The target is bis(5'-nucleosyl)-tetraphosphatase [asymmetrical] from Candidatus Verstraetearchaeota: MYLKKEKSAGFLIFKKDNNTIKYLFLKSKGRYDVPKGVQETGESEFEAALRELREETGINEVKVIPLFKKKIEYFYRLGKDNIKKEVTYFLGETNVDDIKVSKEHDGYEWLTKEEVFSKIKYENIRRLVEDAEKFIKNLNKEDV

The starting design is a minibinder of 92 residues: MVIFILAAIGKAISSAAARDEVSPEMKVLFSYLRDLMRMLEREPDPEQRKRIMKEIKEALDLLMELAPGADSDLKRLIRRLIRALEEAEEEQ

Structure prediction before any mutation:
Amino acid sequence: MYLKKEKSAGFLIFKKDNNTIKYLFLKSKGRYDVPKGVQETGESEFEAALRELREETGINEVKVIPLFKKKIEYFYRLGKDNIKKEVTYFLGETNVDDIKVSKEHDGYEWLTKEEVFSKIKYENIRRLVEDAEKFIKNLNKEDV
Amino acid sequence: MVIFILAAIGKAISSAAARDEVSPEMKVLFSYLRDLMRMLEREPDPEQRKRIMKEIKEALDLLMELAPGADSDLKRLIRRLIRALEEAEEEQ
């Protein structure tokens, strides 16, 4: 039985650069993170994801991609506690050029799916990006 | 019917934004709602229409929570849209 649970929400943000889709990752001490944060009391997942996106990246304008919502669960140890963490990810497109990274991170990078698989070892994040890219490409097939 | 109510909500949000009374989240949420409505209009598959309608209802509930507490006109318009969507479902 786990002693504590933690709910977070975030946005996988992408942009289209010619024929390439790139995803926004924040950087901290050589690690890559998707913008996300802990859901506050009384806050919906959607509110939390948007608030964290604004706070961590300065992005206030995002086109939310309908019907994409992925939950990732994992477990970790913090001191004596076992934590079950659940992160809900929405998918959003931006054309914002100026990313304002919060002081909790030391940079950002736009990564292709292939670069995500090369640089990020977490299977759940690789799968998130793979699912997102399939979803985005299916949207393009329905245009025109 | 639904199009007129949605337009009225958009105008109410724009007016509140001119008075600096809406959050960035509310603007994003309304844009998302409009995208969902457009998506519903073009979706022929009944199962996908149910999924889109569920997202629309969730977005409307959240929009109601984010609406300024003193702006009863905006909340009234949101309630009208919710009712209109429920009536459209019952007529199928």

The site on the target combines a helix, bearing Phe46, Glu47, Leu50, Arg51 and Arg54, with loops that include Asn60, Val62, Lys63, Val64, Pro66 and Leu67. The binder meets this mixture of nonpolar and charged groups with its second and third helices. All structures and binding effects described here come from computation, not measurement. Each round mutates the baseline, the best binder so far.

Round 1 makes Leu29→Phe in the second helix, where the leucine rests against target Phe46. Computed binding goes down, and the leucine stays. The new ring reaches only the same partner, so its bulk probably brings a poorer fit with nothing in return.

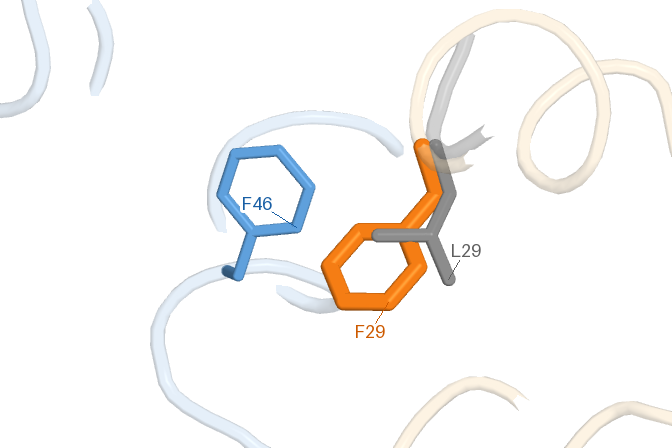
Leu29→Phe beside target Phe46, with the old side chain gray, the new one orange and target residues blue. The close-ups each come from a single predicted structure, whose polar contacts are dashed; the text counts only contacts that most of the models share.

Round 2 tries Tyr32→Lys, replacing a ring that lies against target Phe46, Val64 and Pro66. Predicted binding is far weaker, and the mutation is dropped. No reliable bound arrangement emerges, plausibly because a flexible, charged chain cannot replace a flat ring on this nonpolar patch.

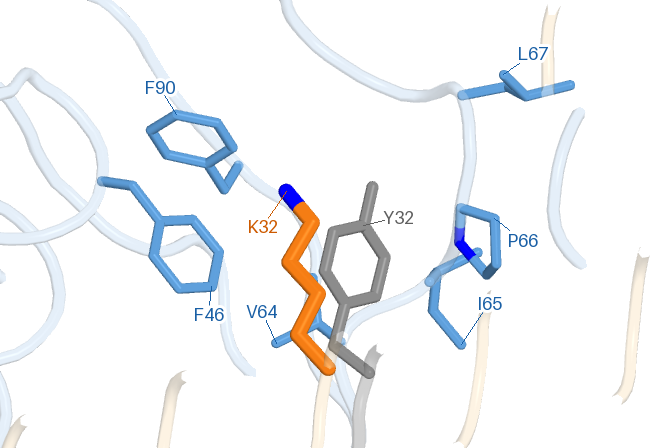
Tyr32→Lys, overlaid on the baseline pose, with target Phe46, Val64 and Pro66.

Round 3 combines Val28→Ala + Leu29→Arg + Tyr32→Asp. The valine touches target Leu50 and Val62, while the other two share target Phe46. Computed binding falls sharply, and the baseline stands. The variant cannot be placed with confidence. Trading nonpolar surface for charge is the likely cause, though the three effects cannot be separated.

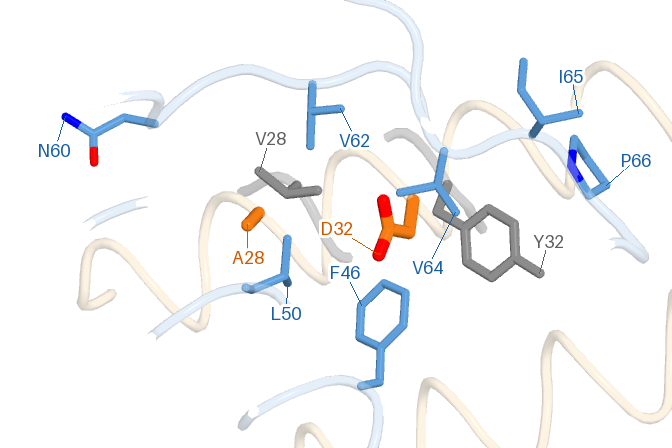
Tyr32→Asp and Val28→Ala, overlaid on the baseline pose, with target Phe46, Leu50, Val62, Val64 and Pro66.

In round 4, Pro24→Asn alters a second-helix residue that touches target Asn60. Predicted binding is essentially unchanged, so proline remains. The asparagine keeps the contact and adds a hydrogen bond to that residue's backbone, which may only repay the cost of displacing water.

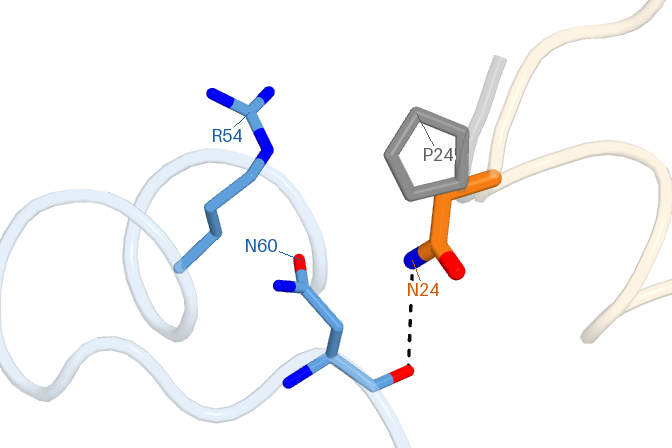
Pro24→Asn with target Arg54 and Asn60.

Round 5 moves to the third helix with Leu62→Gln, at a leucine lying against target Phe46 and Glu47. The mutation is predicted to weaken binding greatly and is discarded. Glutamine touches target Ser44 and Phe46 but leaves Glu47. A long polar side chain may be costly to accommodate beside the aromatic ring.

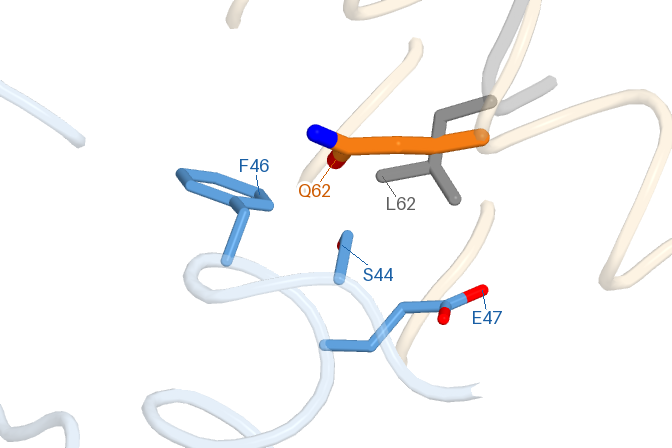
Leu62→Gln with target Ser44, Phe46 and Glu47.

Round 6 makes Tyr32→His, again at the ring covering target Phe46, Val64 and Pro66. Computed binding goes up, and this becomes the baseline. Histidine keeps those partners, while binder Glu55 gains a hydrogen bond to the backbone of target Leu67 and binder Leu66 meets target Glu47. The smaller ring may let the third helix settle closer.

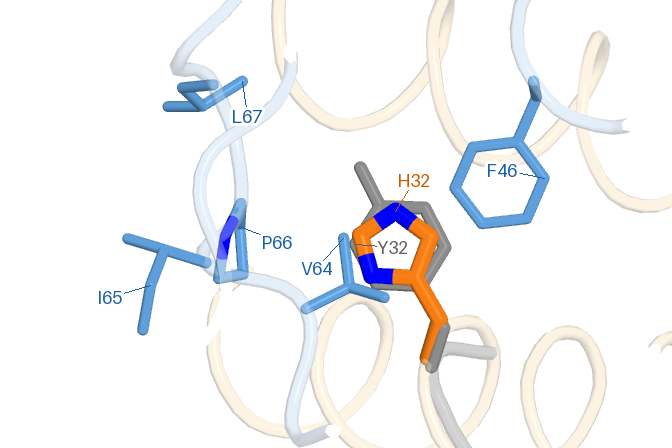
Tyr32→His with target Phe46, Val64, Pro66 and Leu67.

Round 7 tests Pro24→Ser + Val28→Thr + Leu66→Met. On the target, the proline grazes Arg54 and Asn60, the valine touches Leu50 and Val62, and the leucine touches Glu47. Predicted binding holds level, and none is kept. Serine rests on target Asn60 and methionine on target Glu47, while threonine loses target Val62. The effects may be small or may cancel.

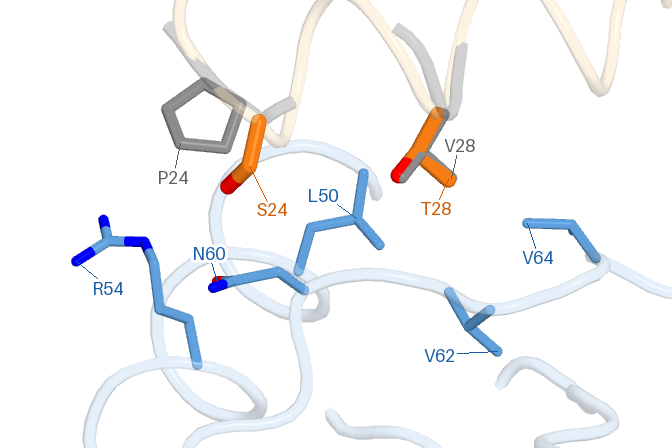
Val28→Thr and Pro24→Ser with target Leu50, Arg54, Asn60 and Val62.

Round 8 pairs Glu25→Asp + Glu65→Arg. Binder Glu25 touches target Leu50 and forms a salt bridge with target Arg54, whereas binder Glu65 sits near the like charge of target Glu47. Predicted binding is stronger, and both mutations join the baseline. Aspartate preserves the old contacts. Arginine makes a salt bridge with target Glu47 and a hydrogen bond to the backbone of target Gly42, although binder Leu66 loses its packing. Turning repulsion into attraction is a plausible explanation, but neither mutation is tested alone.

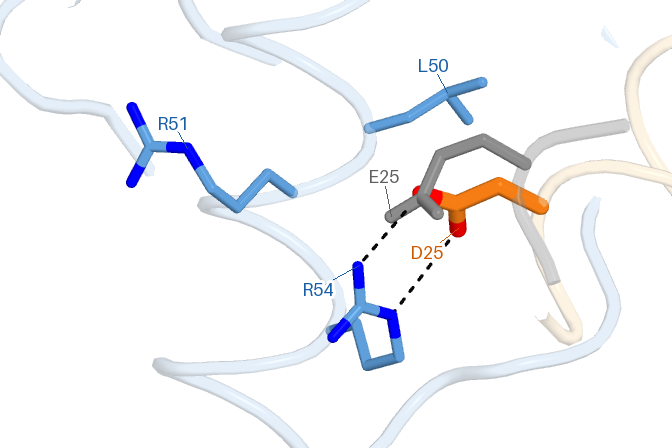
Glu25→Asp with target Leu50, Arg51 and Arg54.

In round 9, Met39→Trp enlarges a second-helix residue that contacts target Pro66 and Leu67. Computed binding hardly moves, and methionine is retained. Tryptophan keeps both partners and also reaches target Leu139, which suggests that extra surface here is worth little.

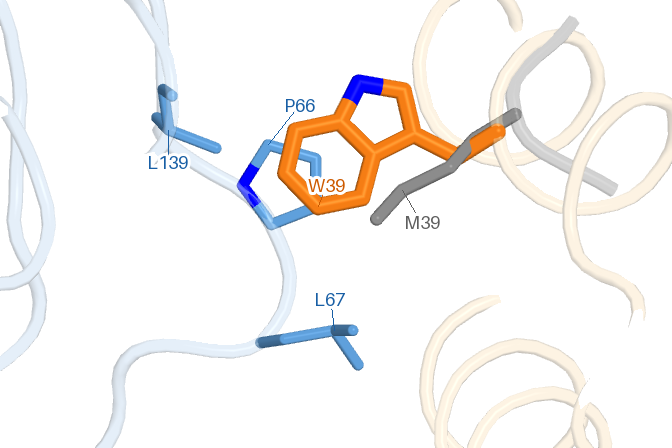
Met39→Trp with target Pro66, Leu67 and Leu139.

Round 10 introduces Pro24→Glu where the proline meets target Asn60. Computed binding drops steeply, so the baseline is kept. With no dependable pose, contacts cannot explain the result. Since neutral asparagine is tolerated here, the negative charge may be responsible, perhaps through repulsion from nearby target Glu61.

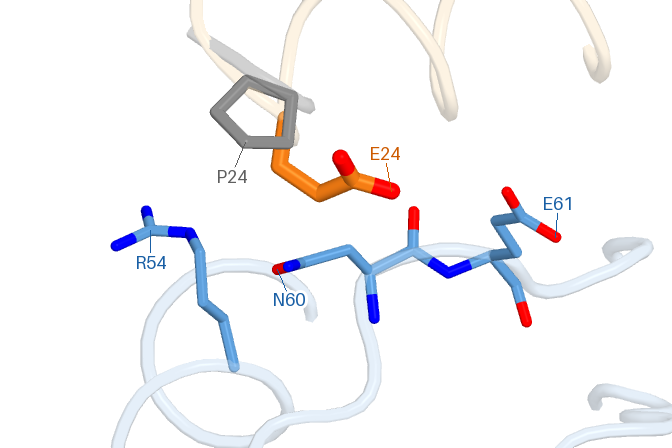
Pro24→Glu, overlaid on the baseline pose, with target Arg54, Asn60 and Glu61.

Round 11 applies Lys27→Asn + Leu36→Gln to the second helix. The lysine has no lasting target contact, and the leucine lies against target Pro66. Predicted binding is much weaker, and both are set aside. Asparagine also lacks a steady partner, and glutamine still touches the proline. Binder His32 gains a hydrogen bond to the backbone of target Val64, while binder Pro24 leaves target Asn60. An amide probably suits the nonpolar ring poorly, though position 27 may contribute.

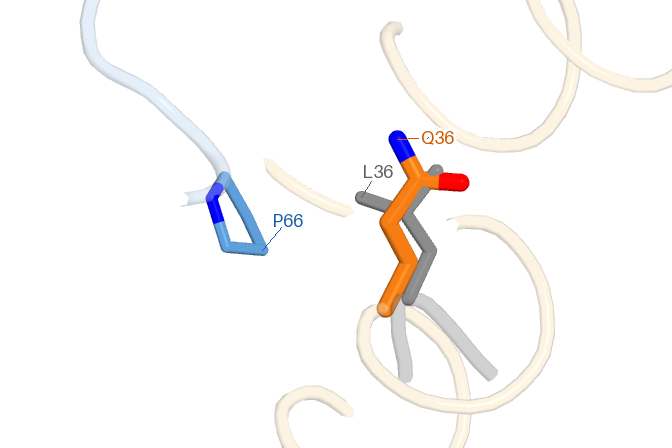
Leu36→Gln with target Pro66.

Round 12 brings Arg51→Ala + Leu62→Ala + Leu66→Gln to the third helix. The arginine lies against target Leu67 and hydrogen-bonds to its backbone, binder Leu62 touches target Phe46 and Glu47, and binder Leu66 only brushes that glutamate. The set is predicted to strengthen binding and becomes the baseline. In the binder, Ala51 scarcely reaches target Leu67, Ala62 touches target Glu47, and Gln66 hydrogen-bonds to the same glutamate. Binder Pro24 and Leu29 gain target Arg54 and Leu50 respectively, while binder Arg65 loses its bond to target Gly42. Smaller side chains and a new polar partner may together allow closer seating. Position 62 evidently can do without leucine in this setting.

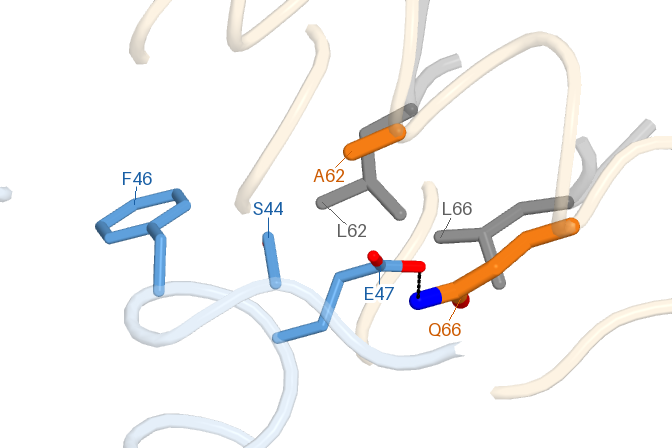
Leu62→Ala and Leu66→Gln with target Ser44, Phe46 and Glu47.

Round 13 makes Val28→Thr + Arg65→Ile, replacing the valine on target Leu50 and Val62 and the arginine paired with target Glu47. Computed binding goes down markedly, and neither is adopted. Threonine again loses target Val62, isoleucine touches the glutamate without balancing its charge, and binder Pro24 slips off target Arg54. Because threonine is tolerated in round 7, the missing salt bridge is the likelier cause.

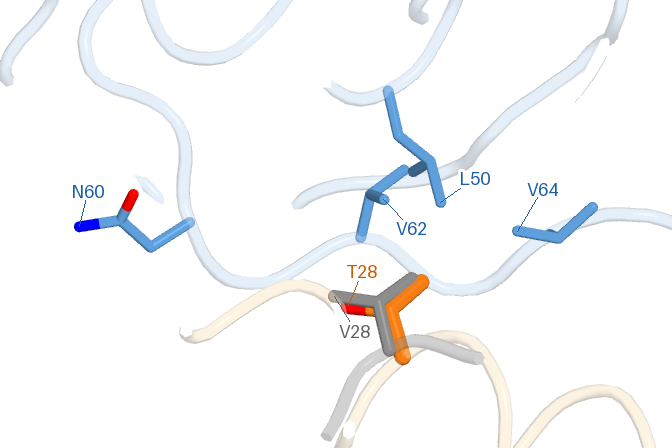
Val28→Thr with target Leu50 and Val62.

Round 14 tries Pro24→His + Asp35→Ser + Arg65→Phe. The proline touches target Arg54 and Asn60, while the aspartate and arginine form salt bridges with target Lys63 and Glu47 respectively. Predicted binding is far weaker, leaving the baseline as it is. Histidine keeps only target Asn60, serine has no steady partner, and phenylalanine lies against target Glu47, which loses its bond to binder Gln66. A new bridge from binder Glu58 to target Lys69 apparently cannot offset the lost polar pairings.

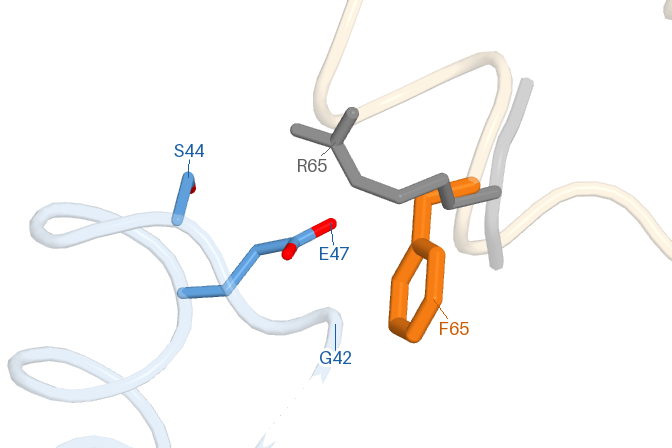
Arg65→Phe with target Gly42, Ser44 and Glu47.

Round 15 combines Met39→Trp + Asp73→Glu + Glu91→Ala. The methionine touches target Pro66 and Leu67, and the two fourth-helix acids make no consistent contact. Computed binding stays about the same, and the set is not carried forward. Tryptophan again reaches target Leu139, while binder Asp35 loses its bridge to target Lys63, suggesting that neither contact is decisive.

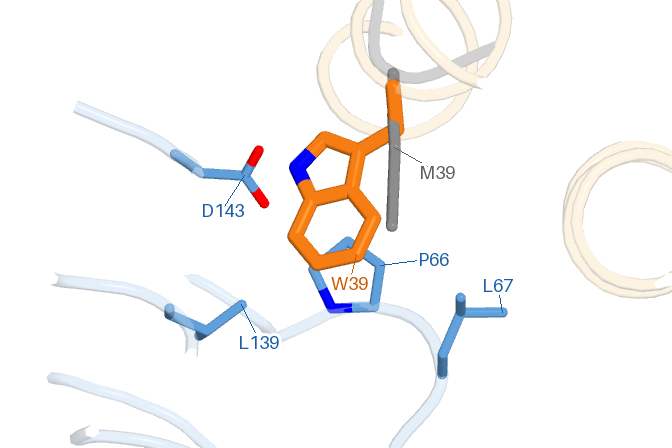
Met39→Trp with target Pro66, Leu67, Leu139 and Asp143.

Round 16 restores two starting residues with His32→Tyr + Arg65→Glu. The histidine covers target Phe46, Val64 and Pro66, and the arginine pairs with target Glu47. The pair is predicted to weaken binding severely and is rejected. Tyrosine keeps the same partners, but glutamate makes only glancing contact with target Glu47, and binder Asp35 and Gln66 lose their polar bonds. Renewed repulsion and the larger ring may both contribute.

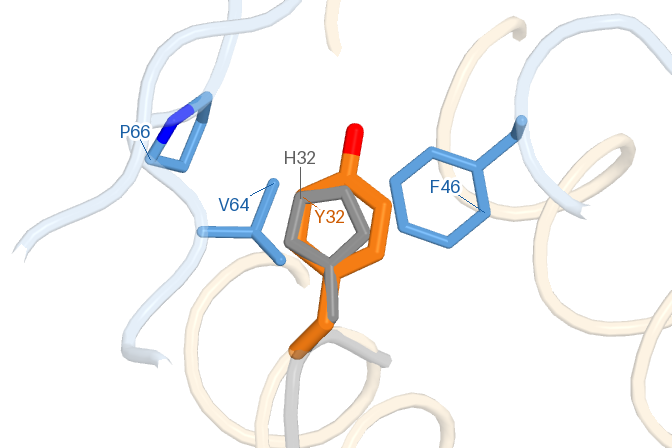
His32→Tyr with target Phe46, Val64 and Pro66.

The best design overall comes from round 12 and carries Glu25→Asp + Tyr32→His + Arg51→Ala + Leu62→Ala + Glu65→Arg + Leu66→Gln. Its interface is modelled with confidence, and its predicted binding is far stronger than at the start. Its sequence is: MVIFILAAIGKAISSAAARDEVSPDMKVLFSHLRDLMRMLEREPDPEQRKAIMKEIKEALDALMRQAPGADSDLKRLIRRLIRALEEAEEEQ

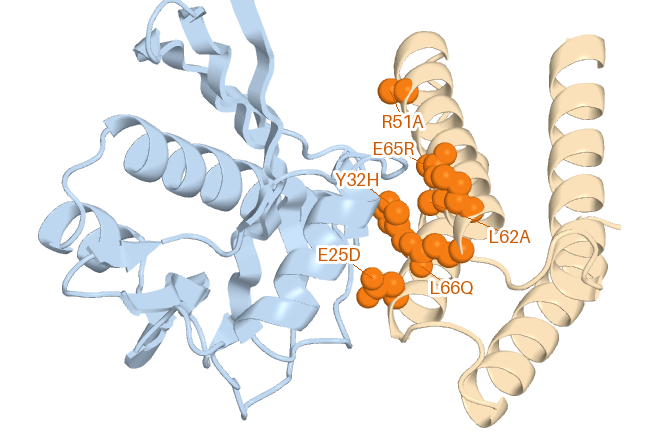
The final complex, with the target pale blue, the binder pale orange and side chains that differ from the start as orange spheres.

The predictions favor a nonpolar core on the binder's second helix, with Val28, Leu29, Leu36 and Met39 spanning target Phe46, Leu50, Val62, Pro66 and Leu67. Binder position 32 does best with a compact ring, histidine over tyrosine. Around this core, they favor an acid at binder position 25 facing target Arg54 and, for target Glu47, a binder arginine at 65 and glutamine at 66. Alanines at binder positions 51 and 62 accompany that glutamine, though the three are supported only as a group.

On the binder, the predictions argue against lysine at 32, glutamate at 24, phenylalanine at 29 and glutamine at 62. Combined mutations also caution against charges in the core, glutamine at 36, and an acidic or nonpolar residue at 65. An added contact alone, such as that of tryptophan at 39 or asparagine at 24, brings no clear predicted gain.